Q: The target is a putative eukaryotic ubiquitin-like protein, or possibly one domain of it: MDKSNQKKYKRKSRTRSRNEEKFGPAKKLEQKGPEKLQGVSSYNPVMIEVIVNDRMGKKERIKCLPTDTIGIFKKLIQAKTGTRSEKIKLQKWHQVFKDHITLEDYEIHDGMSLEMYYN

The starting design is a 74-residue minibinder: SPNFSKEQIEAQEDIVKRIRSLAELFKKENGKLSPSIIRTLYVAGYSMADDYGFPEELKKELEKEMDKIIKELQ

In silico complex, binder last:
């Protein structure tokens, strides 16, 4: 089973009735609000989507929390793509992102695009 | 379990495997699953479910599987 390559989208529409009410609409989450996130003691969790571009122009959209560190974010990339997180270098322009600093501390916001390189 | 297609079952199994692997990695690095890491794990699972277009019933099954993983690893 090639789990690392089969997680890519099957061009599924995100527009089935759009009513996963179990996740309740937090205003920041479009049509889906995660009930479990609310119950995990994090009040008002805001998910963001960050875009990661590699040198070959391949883009991945990674949903995450602004409070995630860069190190955690690299592991989210690994979970989605199979790329070993310890081999990932992330930067934007000339700013190389350090693993222990959070996305929000780097002011990485929803929809931002980061550059991915391999060490 | 509800009646799900083969593709839906395989997608759920894929997400569960990835979430378990991720949770184990976080636990190895931090010794325990902190509340912030637990939130991150649920976000990852729900995000993958959204990418696959899971119906609510399948999201509920995924939640149960994630609950088990987190309980086992705490």
């Amino acid at each position: 089973m090639d789990k690392s390559n089969q997680k890519k989208y099957k061009r599924k529409s995100r527009t089935r009735s759009r009513n996963e009410e179990k996740f309740g609409p937090a205003k920041k989450l479009e049509q889906k609000g995660p009930e479990k996130l609310q119950g995990v003691s994090s009040y008002n969790p805001v998910m963001i989507e960050v875009i990661v571009n590699d040198r070959m122009g391949k883009k991945e959209r990674i949903k995450c929390l602004p409070t995630d560190t860069i190190g955690i974010f690299k592991k989210l990339i690994q979970a989605k793509t199979g790329t070993r997180s310890e081999k990932i270098k992330l930067q934007k322009w000339h700013q190389v992102f350090k693993d222990h600093i959070t996305l929000e501390d780097y002011e990485i916001h929803d929809g931002m695009s980061l550059e991915m390189y391999y060490n | 379990s509800p009646n799900f297609s083969k593709e839906q079952i395989e997608a759920q199994e894929d997400i569960v495997k990835r979430i378990r692997s991720l949770a184990e990695l976080f636990k190895k690095e931090n010794g325990k699953l902190s509340p912030s890491i637990i939130r991150t794990l649920y976000v990852a699972g729900y995000s993958m479910a959204d990418d696959y277009g899971f119906p609510e019933e399948l999201k509920k099954e995924l939640e149960k599987e994630m609950d088990k993983i987190i309980k086992e690893l705490q």

Where do they meet?

A: All structures and outcomes here are computed predictions, with no experiment behind them. The binder's first helix lies against target I72 and K75. Its second covers target L37, V40, M47, K63 to L65 and L76, and makes polar contacts with target D68 and K80. Its third reaches target K36. Each trial modifies the incumbent, the best design so far.

Q: How does A44→L, in the second helix, stack up against the starting design?

A: Behind it on predicted binding. Alanine only grazes target L76, and leucine packs against it, but the binder shifts and loses contacts with target L37, C64 and P34. The extra bulk may displace the helix.

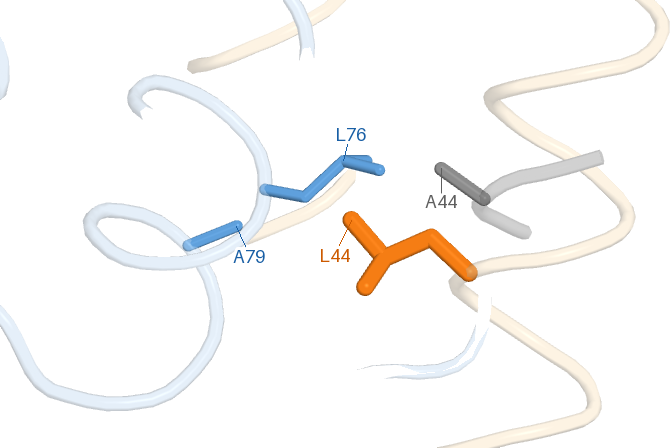
A44→L near target L76 and A79, with the old side chain gray, the new one orange and target residues blue. In every panel, a dashed line is a polar contact in that particular model; only those that persist from model to model count as bonds in the text.

Q: Would you keep R39→V in the second helix, with K59→L and K60→E in the third?

A: Keep them; predicted binding improves, making this the incumbent. In a shifted pose, valine retains arginine's contacts with target L37 and V40 and adds target P45 and L65. A compact hydrocarbon plausibly suits that nonpolar patch. Binder positions 59 and 60 make no steady contact before or after, though they may still contribute.

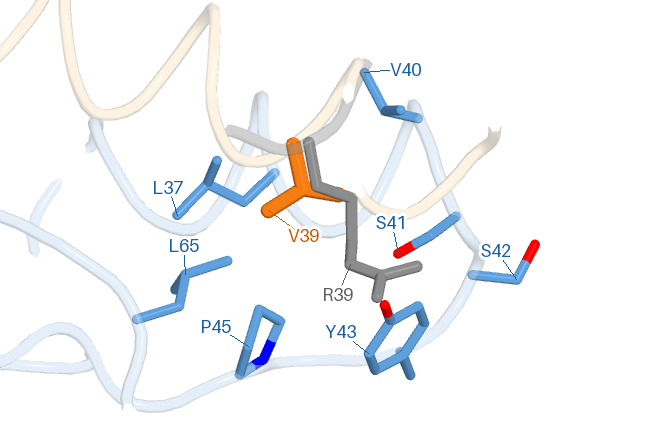
R39→V among target L37, V40, P45 and L65.

Q: Characterise the outcome of V43→A and D51→N in the second helix, with E63→T in the third.

A: Greatly impaired binding is predicted. Valine covers target M47, K63, C64 and L65, whereas alanine reaches only M47. Asparagine gives up the salt bridge to target K80, threonine loses contact with target K36, and the binder moves. Any of these losses could matter.

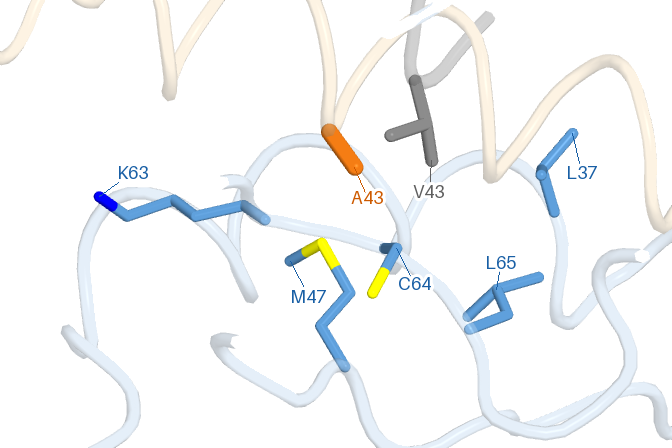
V43→A beside target M47, K63, C64 and L65.

Q: How does Y46→F, in the second helix, compare with the incumbent?

A: It falls behind in predicted binding. Tyrosine rests on target G33, while phenylalanine, lacking the hydroxyl, finds no lasting partner. The pose changes, and binder S47 loses its hydrogen bond to target K80.

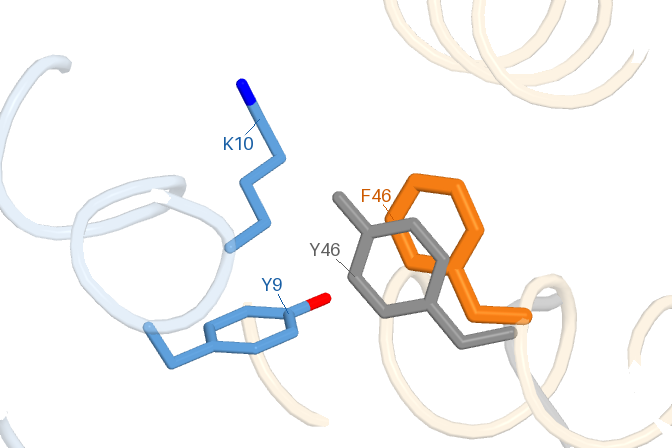
Y46→F near target Y9 and K10, with the old binder laid onto the new pose.

Q: Would you keep or drop V39→Y?

A: Drop it; predicted binding suffers badly. Valine sits among target L37, V40, P45 and L65, but with tyrosine the binder cannot be placed reliably. The broad, rigid ring may not fit where valine or a flexible arginine can.

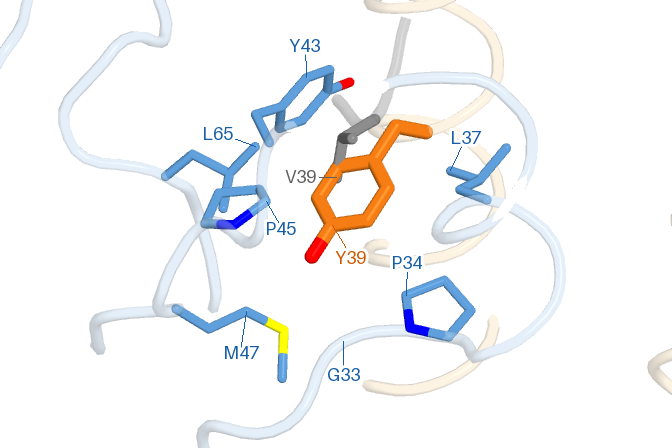
V39→Y with target L37, P45, M47 and L65.

Q: What is the outcome of R18→M in the first helix, with T40→P in the second?

A: Severely impaired binding in the prediction, with no dependable pose. In the incumbent, binder R18 hydrogen-bonds to the backbone of target A79, while binder T40 hydrogen-bonds to target D68 and touches target L76. Neither new side chain can donate those bonds, and proline may also distort the helix.

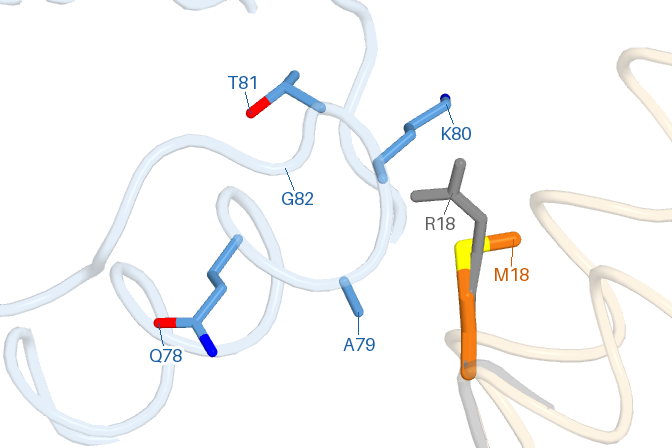
R18→M near target A79 and K80, with the variant laid onto the earlier pose.

Q: How does F26→I, in the first helix, stack up?

A: Far ahead on predicted binding, so it becomes the incumbent. Phenylalanine contacts target I72 and K75; isoleucine contacts only I72. Binder T40 gains packing against target D68, although binder S47 loses its hydrogen bond to target K80. The smaller, branched side chain may let the helices seat better.

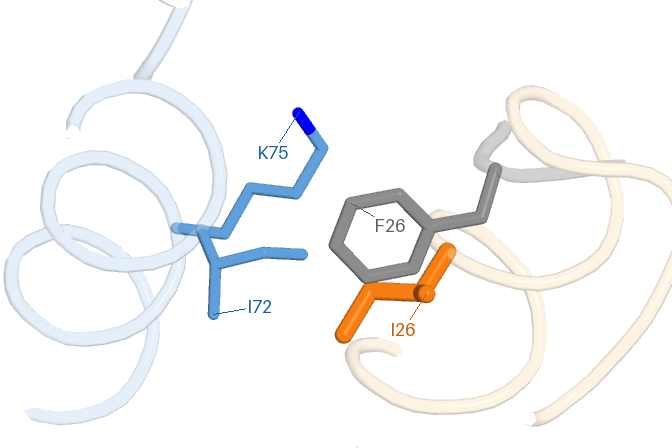
F26→I beside target I72 and K75.

Q: Would you keep I37→Q in the second helix, with D67→A in the third?

A: Drop them; modelled binding suffers greatly. Isoleucine packs against target I72, which glutamine merely brushes in a shifted pose. Neither D67 nor its replacement holds a target contact here. A polar amide probably suits the hydrophobic I72 poorly, but the two substitutions are not separated.

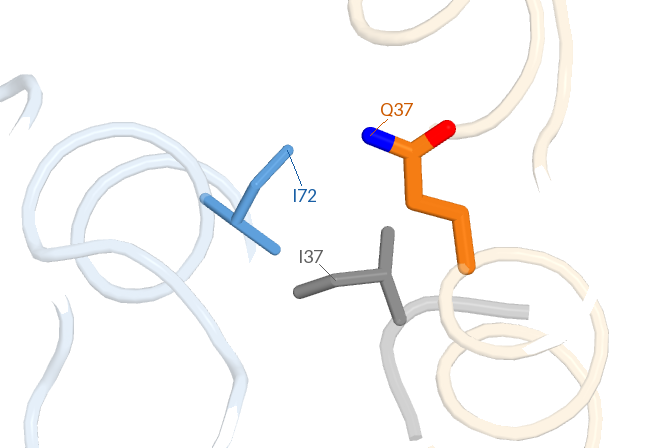
I37→Q beside target I72.

Q: Characterise the outcome of E29→D, in the first helix.

A: Improved predicted binding, and a new incumbent. Aspartate keeps the salt bridge to target K75 and also packs against it, so the shorter acid may fit more snugly. Farther away, binder D50 gains contacts with target A26 and K27, and binder D51 forms a backbone hydrogen bond with target E21.

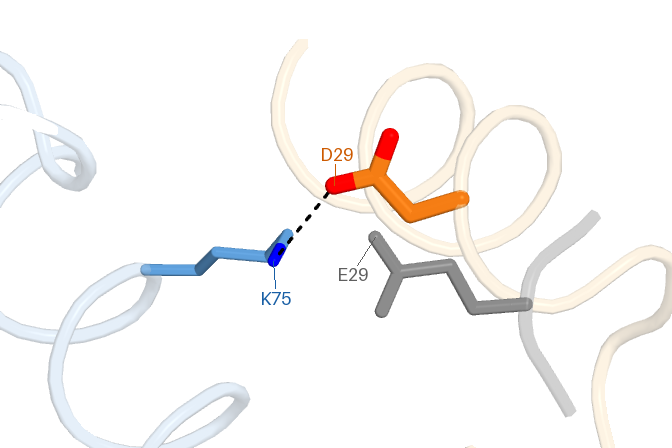
E29→D beside target K75.

Q: Where does L41→I with Y46→F, both in the second helix, stand against the incumbent?

A: Ahead on predicted binding, and both carry forward. Binder position 41 has no steady target contact either way. As the pose shifts, the ring at 46 leaves target L29, P34 and L37 for target R18, N19, K22 and F23, where an aromatic neighbour and long side chains offer packing. Binder L22, V39 and V43 also gain contacts. Since Y46→F alone falls behind earlier, its value seems to depend on L41→I or the intervening substitutions.

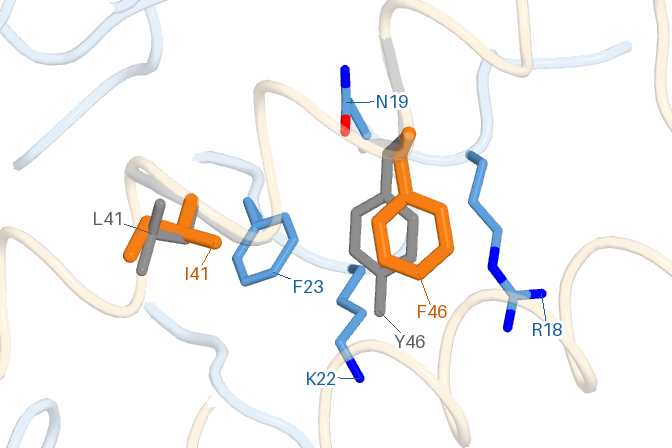
Y46→F and L41→I with target R18, N19, K22 and F23, the old binder laid onto the new pose.

Q: Keep or drop L22→Y in the first helix, with D50→N in the second?

A: Drop them; predicted binding falls sharply, and no convincing pose emerges. In the incumbent, leucine nestles against target K75, L76 and A79, and aspartate touches target S17. Tyrosine may crowd the leucine's site, though the lost charge could also matter.

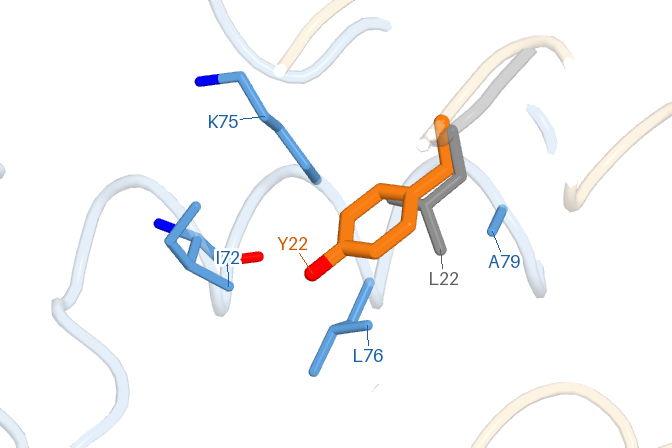
L22→Y near target K75, L76 and A79, with the variant laid onto the earlier pose.

Q: What comes of L25→I in the first helix, S34→T in the following loop, and T40→Y?

A: Heavily impaired binding is expected, and the binder's placement is uncertain. Beforehand, binder L25 lies on target K75, S34 has no steady partner, and T40 engages target D68 and L76. Tyrosine retains a hydroxyl but probably holds it too far out for threonine's hydrogen bond. The other substitutions may share the blame.

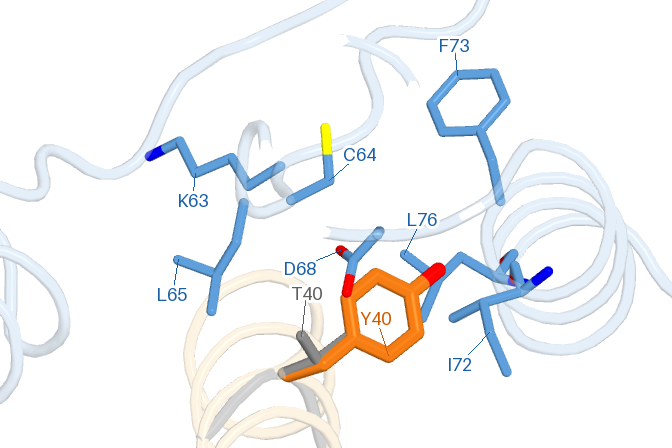
T40→Y near target L65, D68 and L76, with the variant laid onto the earlier pose.

Q: How does L59→Q, in the third helix, stack up?

A: Roughly level on predicted binding, so the incumbent stays. Leucine by now packs against target R18, and glutamine loses that contact. The pose shifts, taking binder V39 and V43 off target F23, which suggests these contacts are dispensable.

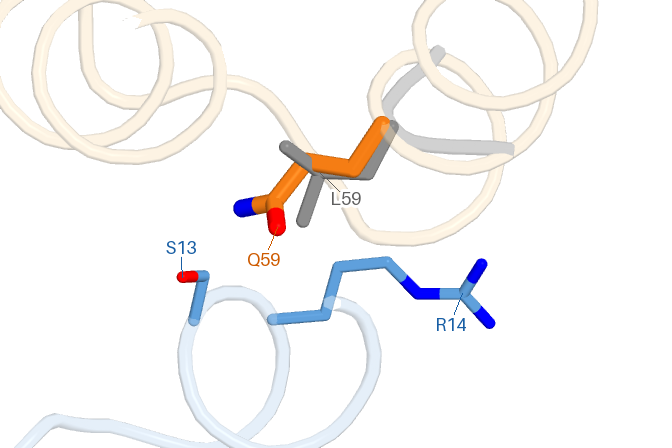
L59→Q near target S13 and R14, with the old binder laid onto the new pose.

Q: Would you keep M48→S, in the second helix?

A: Drop it; computed binding suffers greatly. Methionine reaches target A79, while the small, polar serine holds no target contact. The binder shifts and loses contacts with target N19 and F23, but L59→Q loses those too without penalty. Missing nonpolar bulk at 48 is therefore the likelier cause.

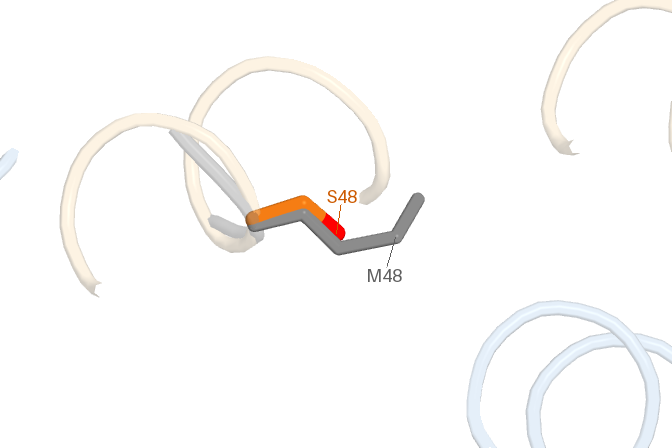
M48→S with the old binder laid onto the new pose and no target residue close enough to draw.

Q: Characterise I26→Y, F46→V and E60→Y, one in each helix.

A: Greatly impaired predicted binding, without a trustworthy pose. In the incumbent, I26 meets target I72, F46 lies against target R18, N19, K22 and F23, and E60 skims target R18. Tyrosine restores a ring where isoleucine outperforms phenylalanine, and valine removes a broad packing surface. Both are plausible costs, but neither is isolated.

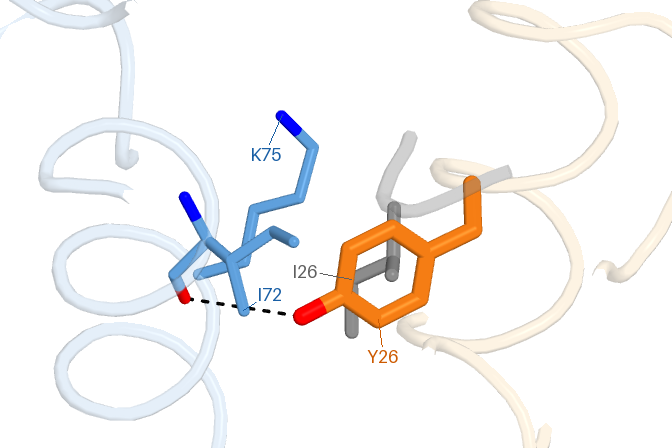
I26→Y beside target I72 and K75.

Q: How do Y42→W and M48→L in the second helix, with E56→N in the third, compare with the incumbent?

A: About level in predicted binding, so they are not adopted. The pose shifts, moving the ring at 42 from target F23 to target G33 and K36. Leucine packs against target K80 instead of A79, perhaps supplying the bulk that serine lacks. Asparagine gives up a salt bridge to target R18 but also removes a like charge near target E21, effects that may offset each other.

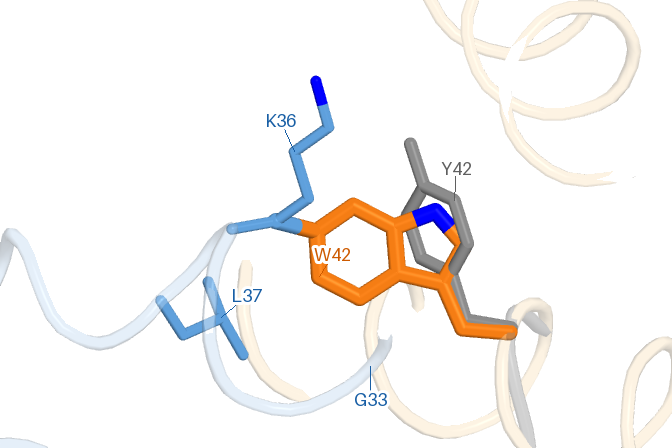
Y42→W near target G33, K36 and L37, with the old binder laid onto the new pose.

Q: Would you keep P35→V and D50→E in the second helix, with L59→I?

A: Either way; predicted binding hardly moves, and the incumbent stays. Proline grazes target K36, whereas valine packs against target Y43. The longer acid at 50 trades target S17 for a salt bridge with target K63, and position 59 loses target R18. Gains and losses in the shifted pose appear to balance.

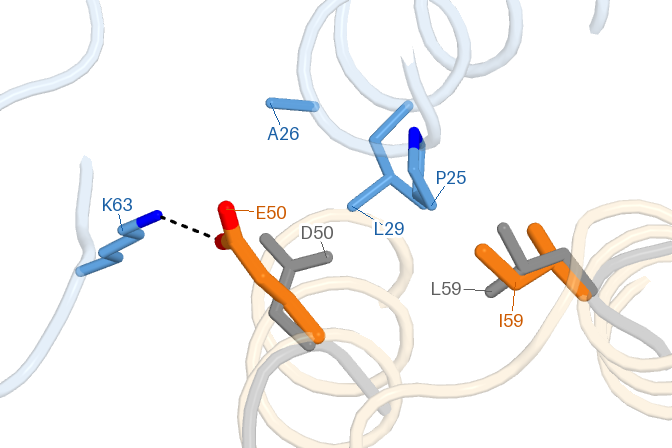
D50→E and L59→I with target P25, A26, L29 and K63, the old binder laid onto the new pose.

Q: Which design is best overall?

A: The one carrying F26→I, E29→D, R39→V, L41→I, Y46→F, K59→L and K60→E. It is predicted to bind far better than the start, with a confidently modelled interface: SPNFSKEQIEAQEDIVKRIRSLAELIKKDNGKLSPSIIVTIYVAGFSMADDYGFPEELLEELEKEMDKIIKELQ

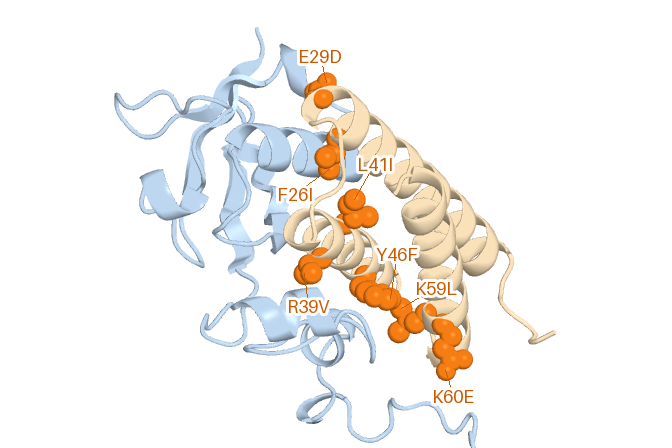
The final complex, with the target pale blue, the binder pale orange and side chains that differ from the start as orange spheres.

Q: What does this target want from a binder?

A: The predictions favor aliphatic side chains of the right size at the centre: binder L22 and I26 against target I72, K75, L76 and A79, binder V39 and V43 around target M47, K63 and L65, and methionine or perhaps leucine at 48. Around them, they favor binder D29 and D51 pairing with target K75 and K80, binder T40 hydrogen-bonding to target D68, and binder R18 reaching the target backbone at A79 and K80. Single substitutions support the choices at 26, 29, 39 and 48; the rest are inferred from combined changes.

Binder F46 is favored only in context, and position 59 tolerates change. The predictions argue against leucine at 44, tyrosine at 39, a ring at 26 and serine at 48. Less directly, they also discourage enlarging L22, making I37 polar, putting proline or tyrosine at 40, and shrinking V43.